The target is a PIN domain-containing protein.

Target sequence: MGMVMSSQAYIIDPTVLLLYFIGNEDAKTVVENIIEEHAYGYILEPMLVELFQKMVEYFGYTVASSRLEAIKNSNIRLINVDFELIRDAGRIKASNPSMPMVYAYMIALAKKFNATIVTADTRFRVSNINIKIEYINIE

Starting binder sequence: MKLTMEEKKERVNTLLEMLKKLSAKIDILEEMLAEGEGDSEELEAMIKELKKMKRAAWYEILDINQ

Predicted starting complex, target first:
């Protein structure tokens, strides 16, 4: 990464954090830019439920709990669902009925924060919505 | 050289408490900046140093939990 060219903002699919903890280098680059304040990072807070479940499976409850607490107090911003976000995500899902609800929330946040969605889920595709998506290679 | 399991848990708990305290202090300083309270350059420098300490704690927690 060269000189800071502009503030980069990410809406983080929380499984990118799982990949980071496992040692994925592409996830490491994104997460550490956020931790080091070279980029902004946002997570929809309810999505941490799935992250915690997977961390328990990979690392056990004690490590999973300490990592969840570290995320809570990190430079990553946790975003609560409010009524405005529900309305915005709802409009997106109404236009894309088969879209998973969490994708609609992430798209709504990406628009709100003018941010890039970062995910390892290649099924996360939108052709009729102008947003940026960065895919993590899981090799 | 190697910490015992109990020593690792205690160090991680200490680091987590430090993260919590640093976050609370940063929140206060950022609110002061937003309200125009105090010297903005000094506040920004203090926030930067506190965030540096948060990053260090984050990496140490990761290292211990490996």
């Amino acid at each position: 990464m060269g000189m800071v060219m502009s503030s980069q903002a990410y809406i983080i699919d929380p499984t990118v954090l799982l990949l980071y903890f496992i040692g994925n280098e592409d996830a490491k680059t994104v997460v550490e830019n956020i931790i080091e304040e070279h980029a902004y990072g946002y997570i929809l807070e309810p999505m941490l439920v799935e992250l915690f479940q997977k961390m328990v499976e990979y690392f056990g409850y004690t490590v999973a709990s300490s990592r969840l607490e570290a995320i809570k107090n990190s430079n990553i911003r946790l975003i609560n669902v409010d009524f405005e976000l529900i309305r915005d995500a709802g409009r997106i899902k109404a236009s894309n009925p088969s879209m998973p609800m969490v994708y609609a929330y992430m798209i709504a946040l990406a628009k709100k924060f003018n941010a890039t969605i970062v995910t390892a889920d290649t099924r996360f595709r939108v052709s009729n919505i102008n947003i940026k998506i960065e895919y993590i290679n899981i090799e | 050289m190697k910490l015992t399991m109990e020593e690792k848990k205690e160090r991680v708990n200490t680091l987590l408490e430090m993260l919590k305290k640093l976050s609370a202090k940063i929140d206060i300083l950022e609110e002061m900046l937003a309200e125009g309270e105090g010297d903005s350059e000094e506040l920004e420098a203090m926030i930067k140093e506190l965030k540096k300490m948060k990053r260090a704690a984050w990496y140490e927690i990761l290292d211990i939990n490996q």

All structures and binding outcomes here are computed predictions, with no measurements behind them.

Trial 1 makes the replacement L16Y in the binder's first helix. Taken alone, it is predicted to bind less tightly than the current lead, the starting design. Tyrosine puts a bulky ring and a hydroxyl where leucine offers a compact nonpolar surface. Neither design has a reliable placement on the target, so contacts cannot explain the loss.

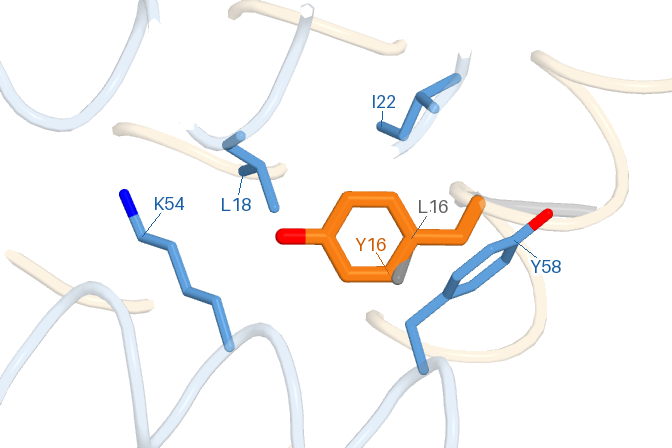
L16Y near target Leu18, Ile22, Lys54 and Tyr58, with the old binder overlaid on the new pose, the old side chain gray, the new orange and target residues blue. Throughout, dashed lines are the polar contacts of just the one model drawn; a bond that most other predictions lack is treated as absent in the text.

Trial 2 combines L19M and K20L in the first helix with R55Q in the second. Predicted affinity is compromised. The binder gains a flexible methionine and gives up two positive charges, but its position remains uncertain and no single replacement can be blamed.

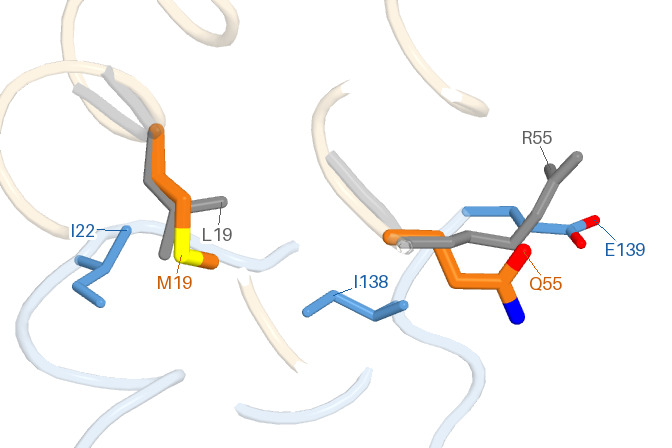
R55Q and L19M, overlaid on the new pose, with target Ile22, Ile138 and Glu139.

Trial 3 brings together K20D, R55N and Y59R. The variant shows poorer computed binding. A charge is reversed on the first helix, while the second loses one arginine and gains another at the cost of an aromatic ring. There is no dependable interface to show which matters.

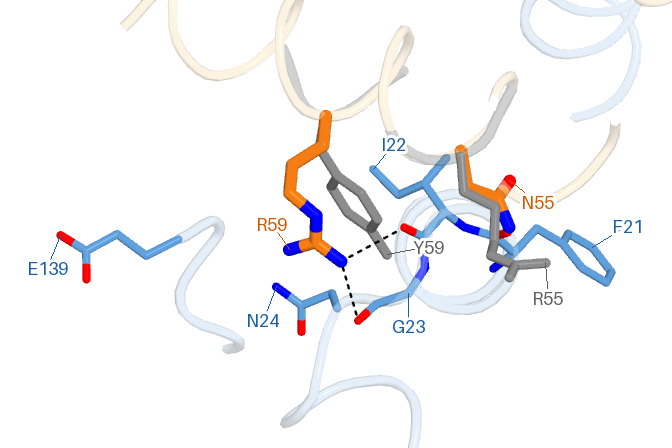
Y59R and R55N, overlaid on the new pose, with target Phe21, Ile22, Asn24 and Glu139.

Trial 4 tries Y59A. Modelled binding strength seems lower than for the current lead. Alanine strips the ring and hydroxyl from this second-helix position, which may remove useful surface, though the unsettled pose identifies no partner for it.

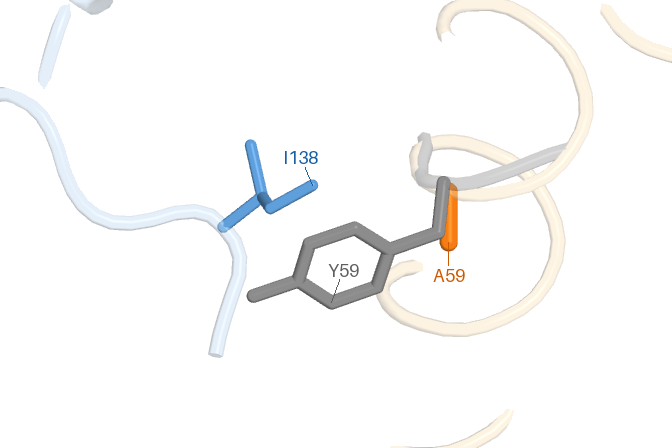
Y59A, overlaid on the new pose, with target Ile138.

Trial 5 pairs S23V with W58F, one on each helix. The pair is expected to weaken binding. Both replacements remove a hydrogen-bonding group, and phenylalanine also offers a smaller ring than tryptophan. The placement is too doubtful to separate their effects.

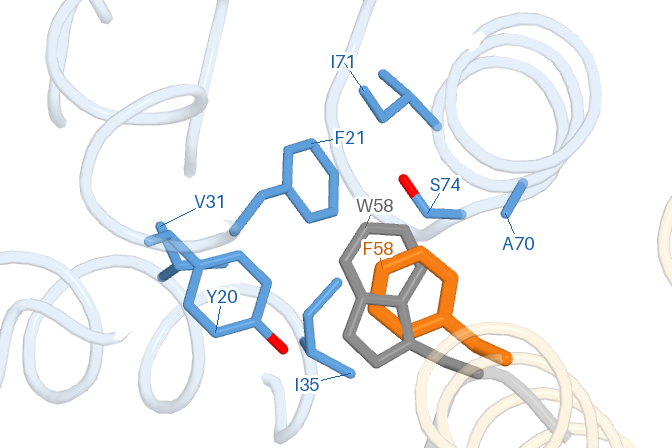
W58F among target Tyr20, Phe21, Ile35, Ala70, Ile71 and Ser74.

Trial 6 makes L19I. On its own, it may well loosen binding relative to the current lead, according to the prediction. Isoleucine matches leucine in size but branches closer to the backbone, which helices tolerate less well. That is a possible cause, with no trustworthy contacts to support it.

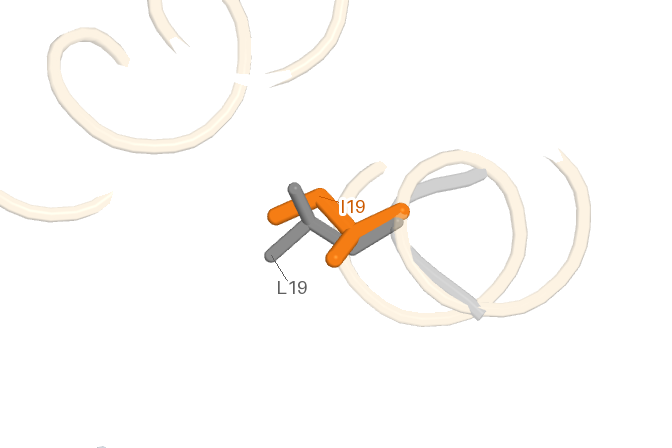
L19I, overlaid on the new pose, with no target residue near enough to draw.

Trial 7 changes the second helix with K51D, R55L and W58M. Computed affinity is reduced. Two positive side chains and a large aromatic one disappear together, and without a settled pose the loss cannot be traced to any of them.

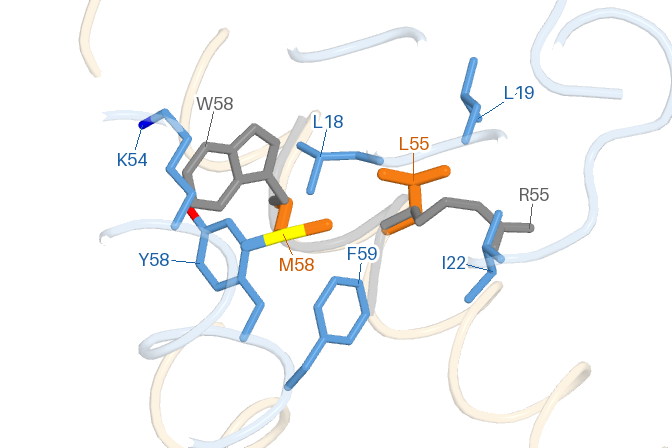
W58M and R55L, overlaid on the new pose, with target Leu18, Leu19, Ile22, Tyr58 and Phe59.

Trial 8 tests R55H. The variant shows poorer predicted binding. Histidine is shorter than arginine and mostly uncharged at neutral pH, but the binder's location is again too uncertain for an explanation from contacts.

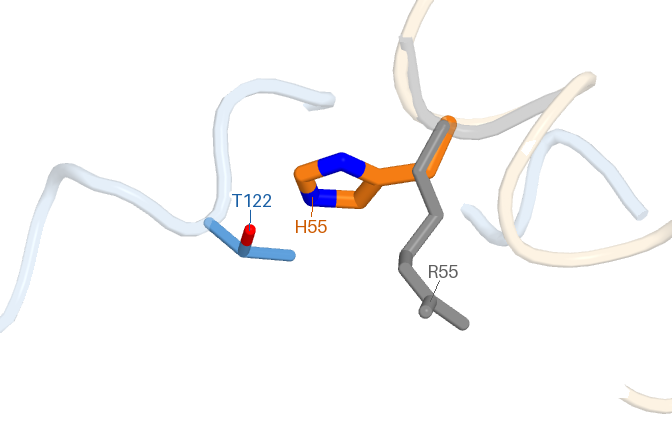
R55H, overlaid on the new pose, with target Thr122.

Trial 9 takes K20L by itself. Computed binding strength seems lower than for the current lead. A charged side chain on the first helix becomes nonpolar, and no reliable contact shows why that hurts. The starting design remains the current lead.

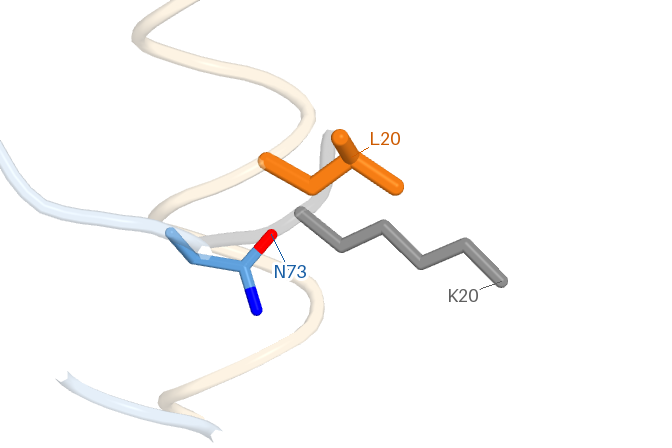
K20L beside target Asn73.

Trial 10 combines L3M, in the binder's opening loop, with L19M. The pair is expected to improve binding greatly. The binder now takes a well-defined position, with its Met19 resting against target Asn73, while its Met3 has no lasting contact.

Met19 is therefore the likelier contributor, perhaps because an unbranched, flexible chain adapts to the target helix better than leucine or isoleucine. Neither replacement is isolated, however, and L19M does not rescue the combination in trial 2. Both are carried forward in the current lead.

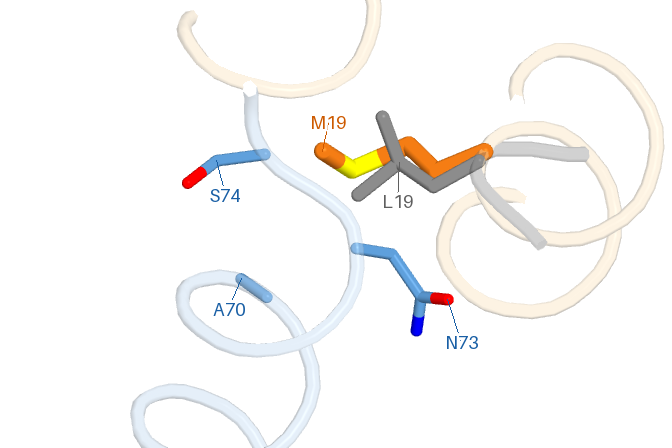
L19M with target Ala70, Asn73 and Ser74.

Trial 11 makes Y59E. Taken alone, this variant is predicted to bind far less tightly than the current lead. Binder Tyr59 lies against target Glu32, Ile35 and Glu36 and forms a hydrogen bond to Glu36. With glutamate there, the defined pose is lost. The likely reason is twofold: the ring's packing surface goes, and a negative charge arrives beside acidic target residues. Tyr59 stays.

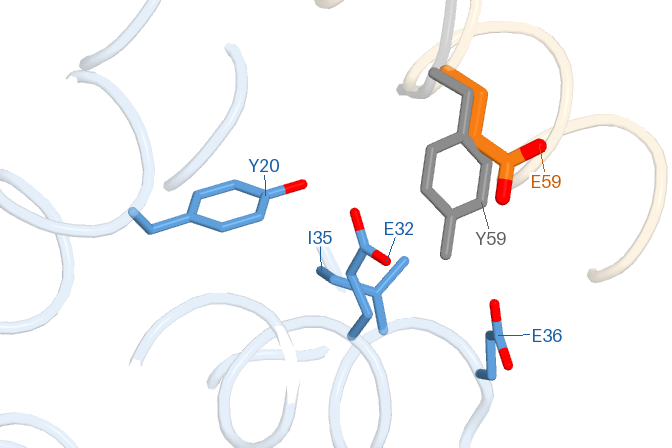
Y59E, overlaid on the earlier pose, with target Tyr20, Glu32, Ile35 and Glu36.

Trial 12 tries K51V in the second helix. Predicted affinity is compromised. Binder Lys51 both touches Glu37, in a target loop, and forms a salt bridge with it. Valine still touches Glu37 but cannot pair with its charge, and the salt bridge from binder Arg55 to the same residue also disappears. This suggests that nonpolar contact alone serves this acidic spot less well, and Lys51 is kept.

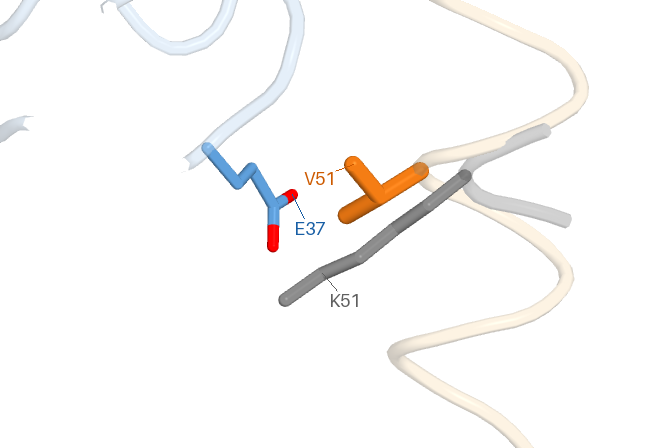
K51V beside target Glu37.

Trial 13 pairs S23A with R55K. The variant shows essentially unchanged binding in the prediction. Binder Ser23 hydrogen-bonds to the backbone of target Asn73, whereas alanine simply leans on that residue. Binder Arg55 lies along target Ile35 and Glu36 and pairs with Glu37; lysine keeps the Ile35 contact and moves the salt bridge to Glu36.

Elsewhere, binder Met19 reaches target Ala70, and binder Lys54 adds packing against target Asn73 and a hydrogen bond to the backbone of Ser74. Gains and losses plausibly cancel, and neither replacement is adopted.

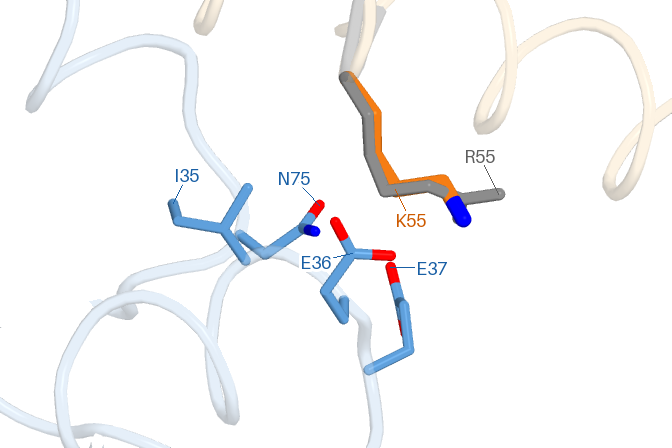
R55K with target Ile35, Glu36, Glu37 and Asn75.

Trial 14 combines L16I, K51L and K54D. Modelled binding strength seems far lower than for the current lead. Before the change, binder Leu16 sits against target Ser66, Glu69 and Ala70, and binder Lys51 pairs with target Glu37. Binder Lys54 touches target Ser74 and hydrogen-bonds to the backbone of Asn73.

Afterward, no dependable pose remains. Leucine cannot form a salt bridge, aspartate cannot donate lysine's hydrogen bond, and isoleucine reshapes a packing surface. Any of these could contribute, and all are discarded.

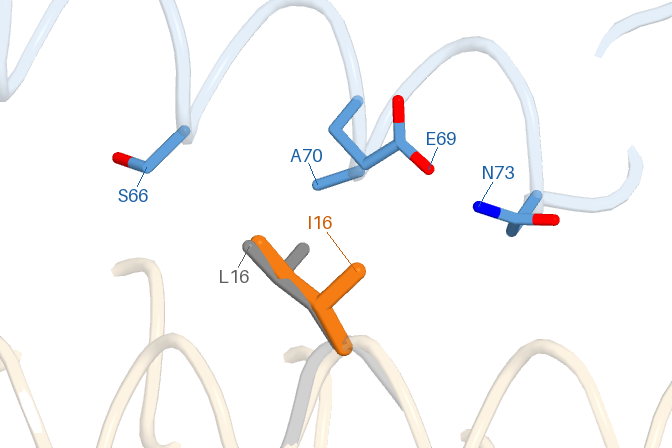
L16I, overlaid on the earlier pose, with target Ser66, Glu69, Ala70 and Asn73.

Trial 15 makes N65Q at the end of the second helix. It is expected to improve binding. Binder Asn65 contacts target Val63, hydrogen-bonds to Ser66, and has a backbone-mediated hydrogen bond with Arg67. Glutamine keeps the Val63 contact and bonds to both Ser66 and Arg67 through its side chain. Its extra methylene probably gives the same amide group a more useful reach. Gln65 joins the current lead.

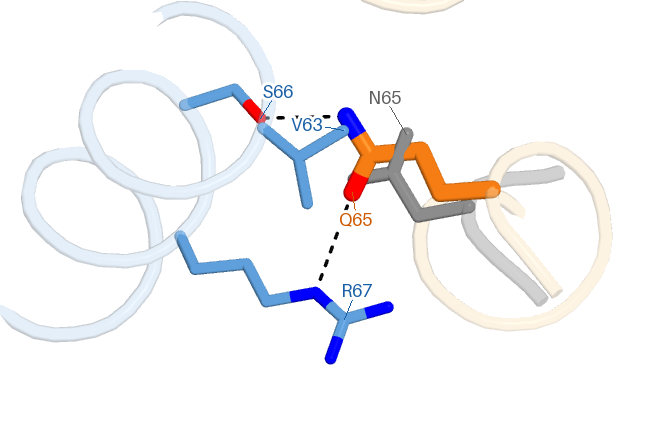
N65Q with target Val63, Ser66 and Arg67.

Trial 16 combines K9E in the first helix with L50K and R55I in the second. Taken together, they are predicted to give tighter binding than the current lead. Binder Glu9 only grazes target Thr62, where Lys9 has no lasting contact, and position 50 has no steady partner before or after.

Going into this trial, binder Arg55 lies against target Ile35 and Glu36 but no longer shows its salt bridge. Isoleucine covers the same residues, and binder Tyr59 regains packing against target Glu36. A compact nonpolar chain may suit this patch, although the gain cannot be assigned to one replacement. All three are carried forward.

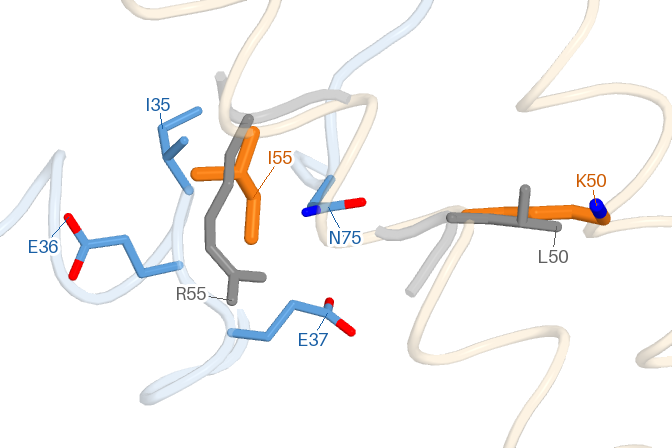
R55I and L50K with target Ile35, Glu36, Glu37 and Asn75.

Trial 17 brings together M19F, K51L and Y59E. Computed affinity is compromised. The binder shifts to a different pose, so position 19 leaves target Ala70, Asn73 and Ser74 for Glu45 and Pro46. Position 51 trades its salt bridge with target Glu37 for contact with Phe52. Position 59 leaves target Glu32 and Glu36, and its new negative charge lands near Glu50, where repulsion is likely.

Trials 11 and 12 suggest that losing Tyr59 and Lys51 undermines the original site, while the effect of phenylalanine itself is unresolved. The current lead stands.

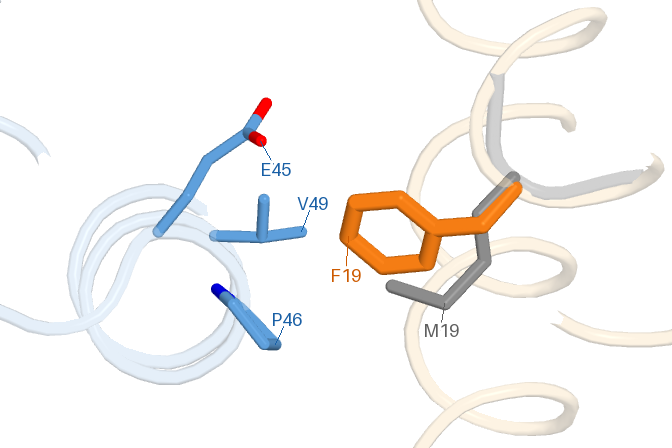
M19F, overlaid on the new pose, with target Glu45, Pro46 and Val49.

Trial 18 pairs E7Q with S23V, both in the first helix. The variant shows about the same predicted binding. Binder position 7 has no steady target contact in either form. Valine at 23 exchanges serine's hydrogen bond to the backbone of target Asn73 for packing against that residue, and binder Glu9 settles against target Thr62. As with alanine in trial 13, the exchange appears roughly even. Neither replacement is kept.

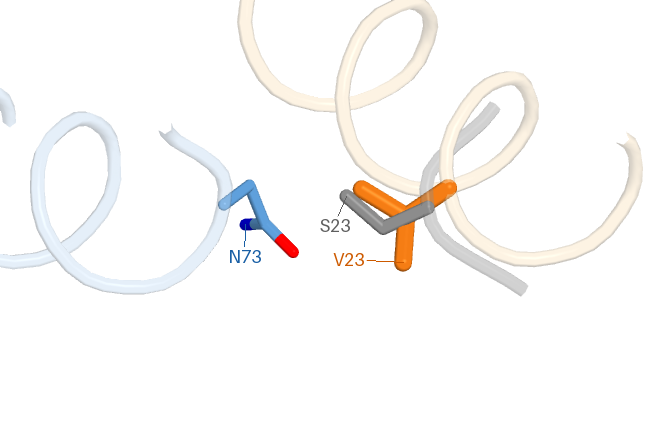
S23V beside target Asn73.

The best design overall comes from trial 16. It carries L3M, K9E, L19M, L50K, R55I and N65Q, has a well-defined modelled interface, and is predicted to bind far better than the starting design.

Final binder sequence: MKMTMEEKEERVNTLLEMMKKLSAKIDILEEMLAEGEGDSEELEAMIKEKKKMKIAAWYEILDIQQ

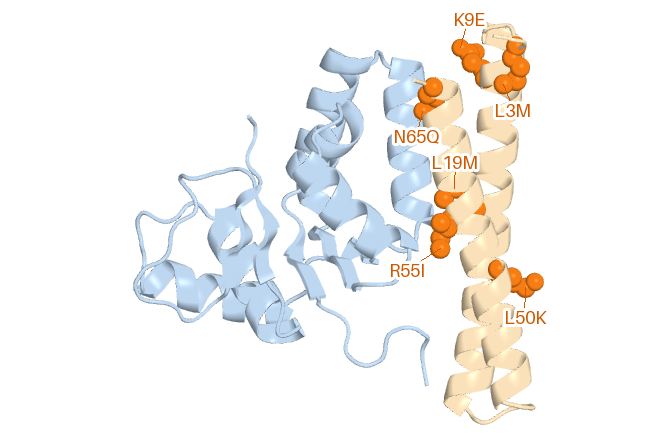
The whole final complex, with the target pale blue, the binder pale orange and side chains that differ from the start as orange spheres.

The predictions favor a binder with a nonpolar center and well-matched polar groups around it. At the center, the large aromatic Trp58 nestles among target Tyr20, Phe21, Ile35, Ala70, Ile71 and Ser74 and hydrogen-bonds to Tyr20. Binder Leu62 covers target Tyr20, Phe21 and Arg67, while binder Ile55 covers target Ile35 and Glu36. From the first helix, Leu16 and a flexible Met19 supply nonpolar surface along the target stretch from Ser66 to Ser74. These roles rest largely on modelled contacts and combined replacements.

Around that center, the predictions favor a positive side chain at 51 for target Glu37, and a donor such as lysine at 54 for target Asn73, Ser74 and Asn75. They also favor tyrosine at 59 against target Glu32 and Glu36, and glutamine's longer amide at 65 for target Ser66 and Arg67. Position 23 appears to accept serine, alanine or valine. The clearest things to avoid are a negative charge at 59, facing the target's acidic patch, and the loss of the positive charge at 51.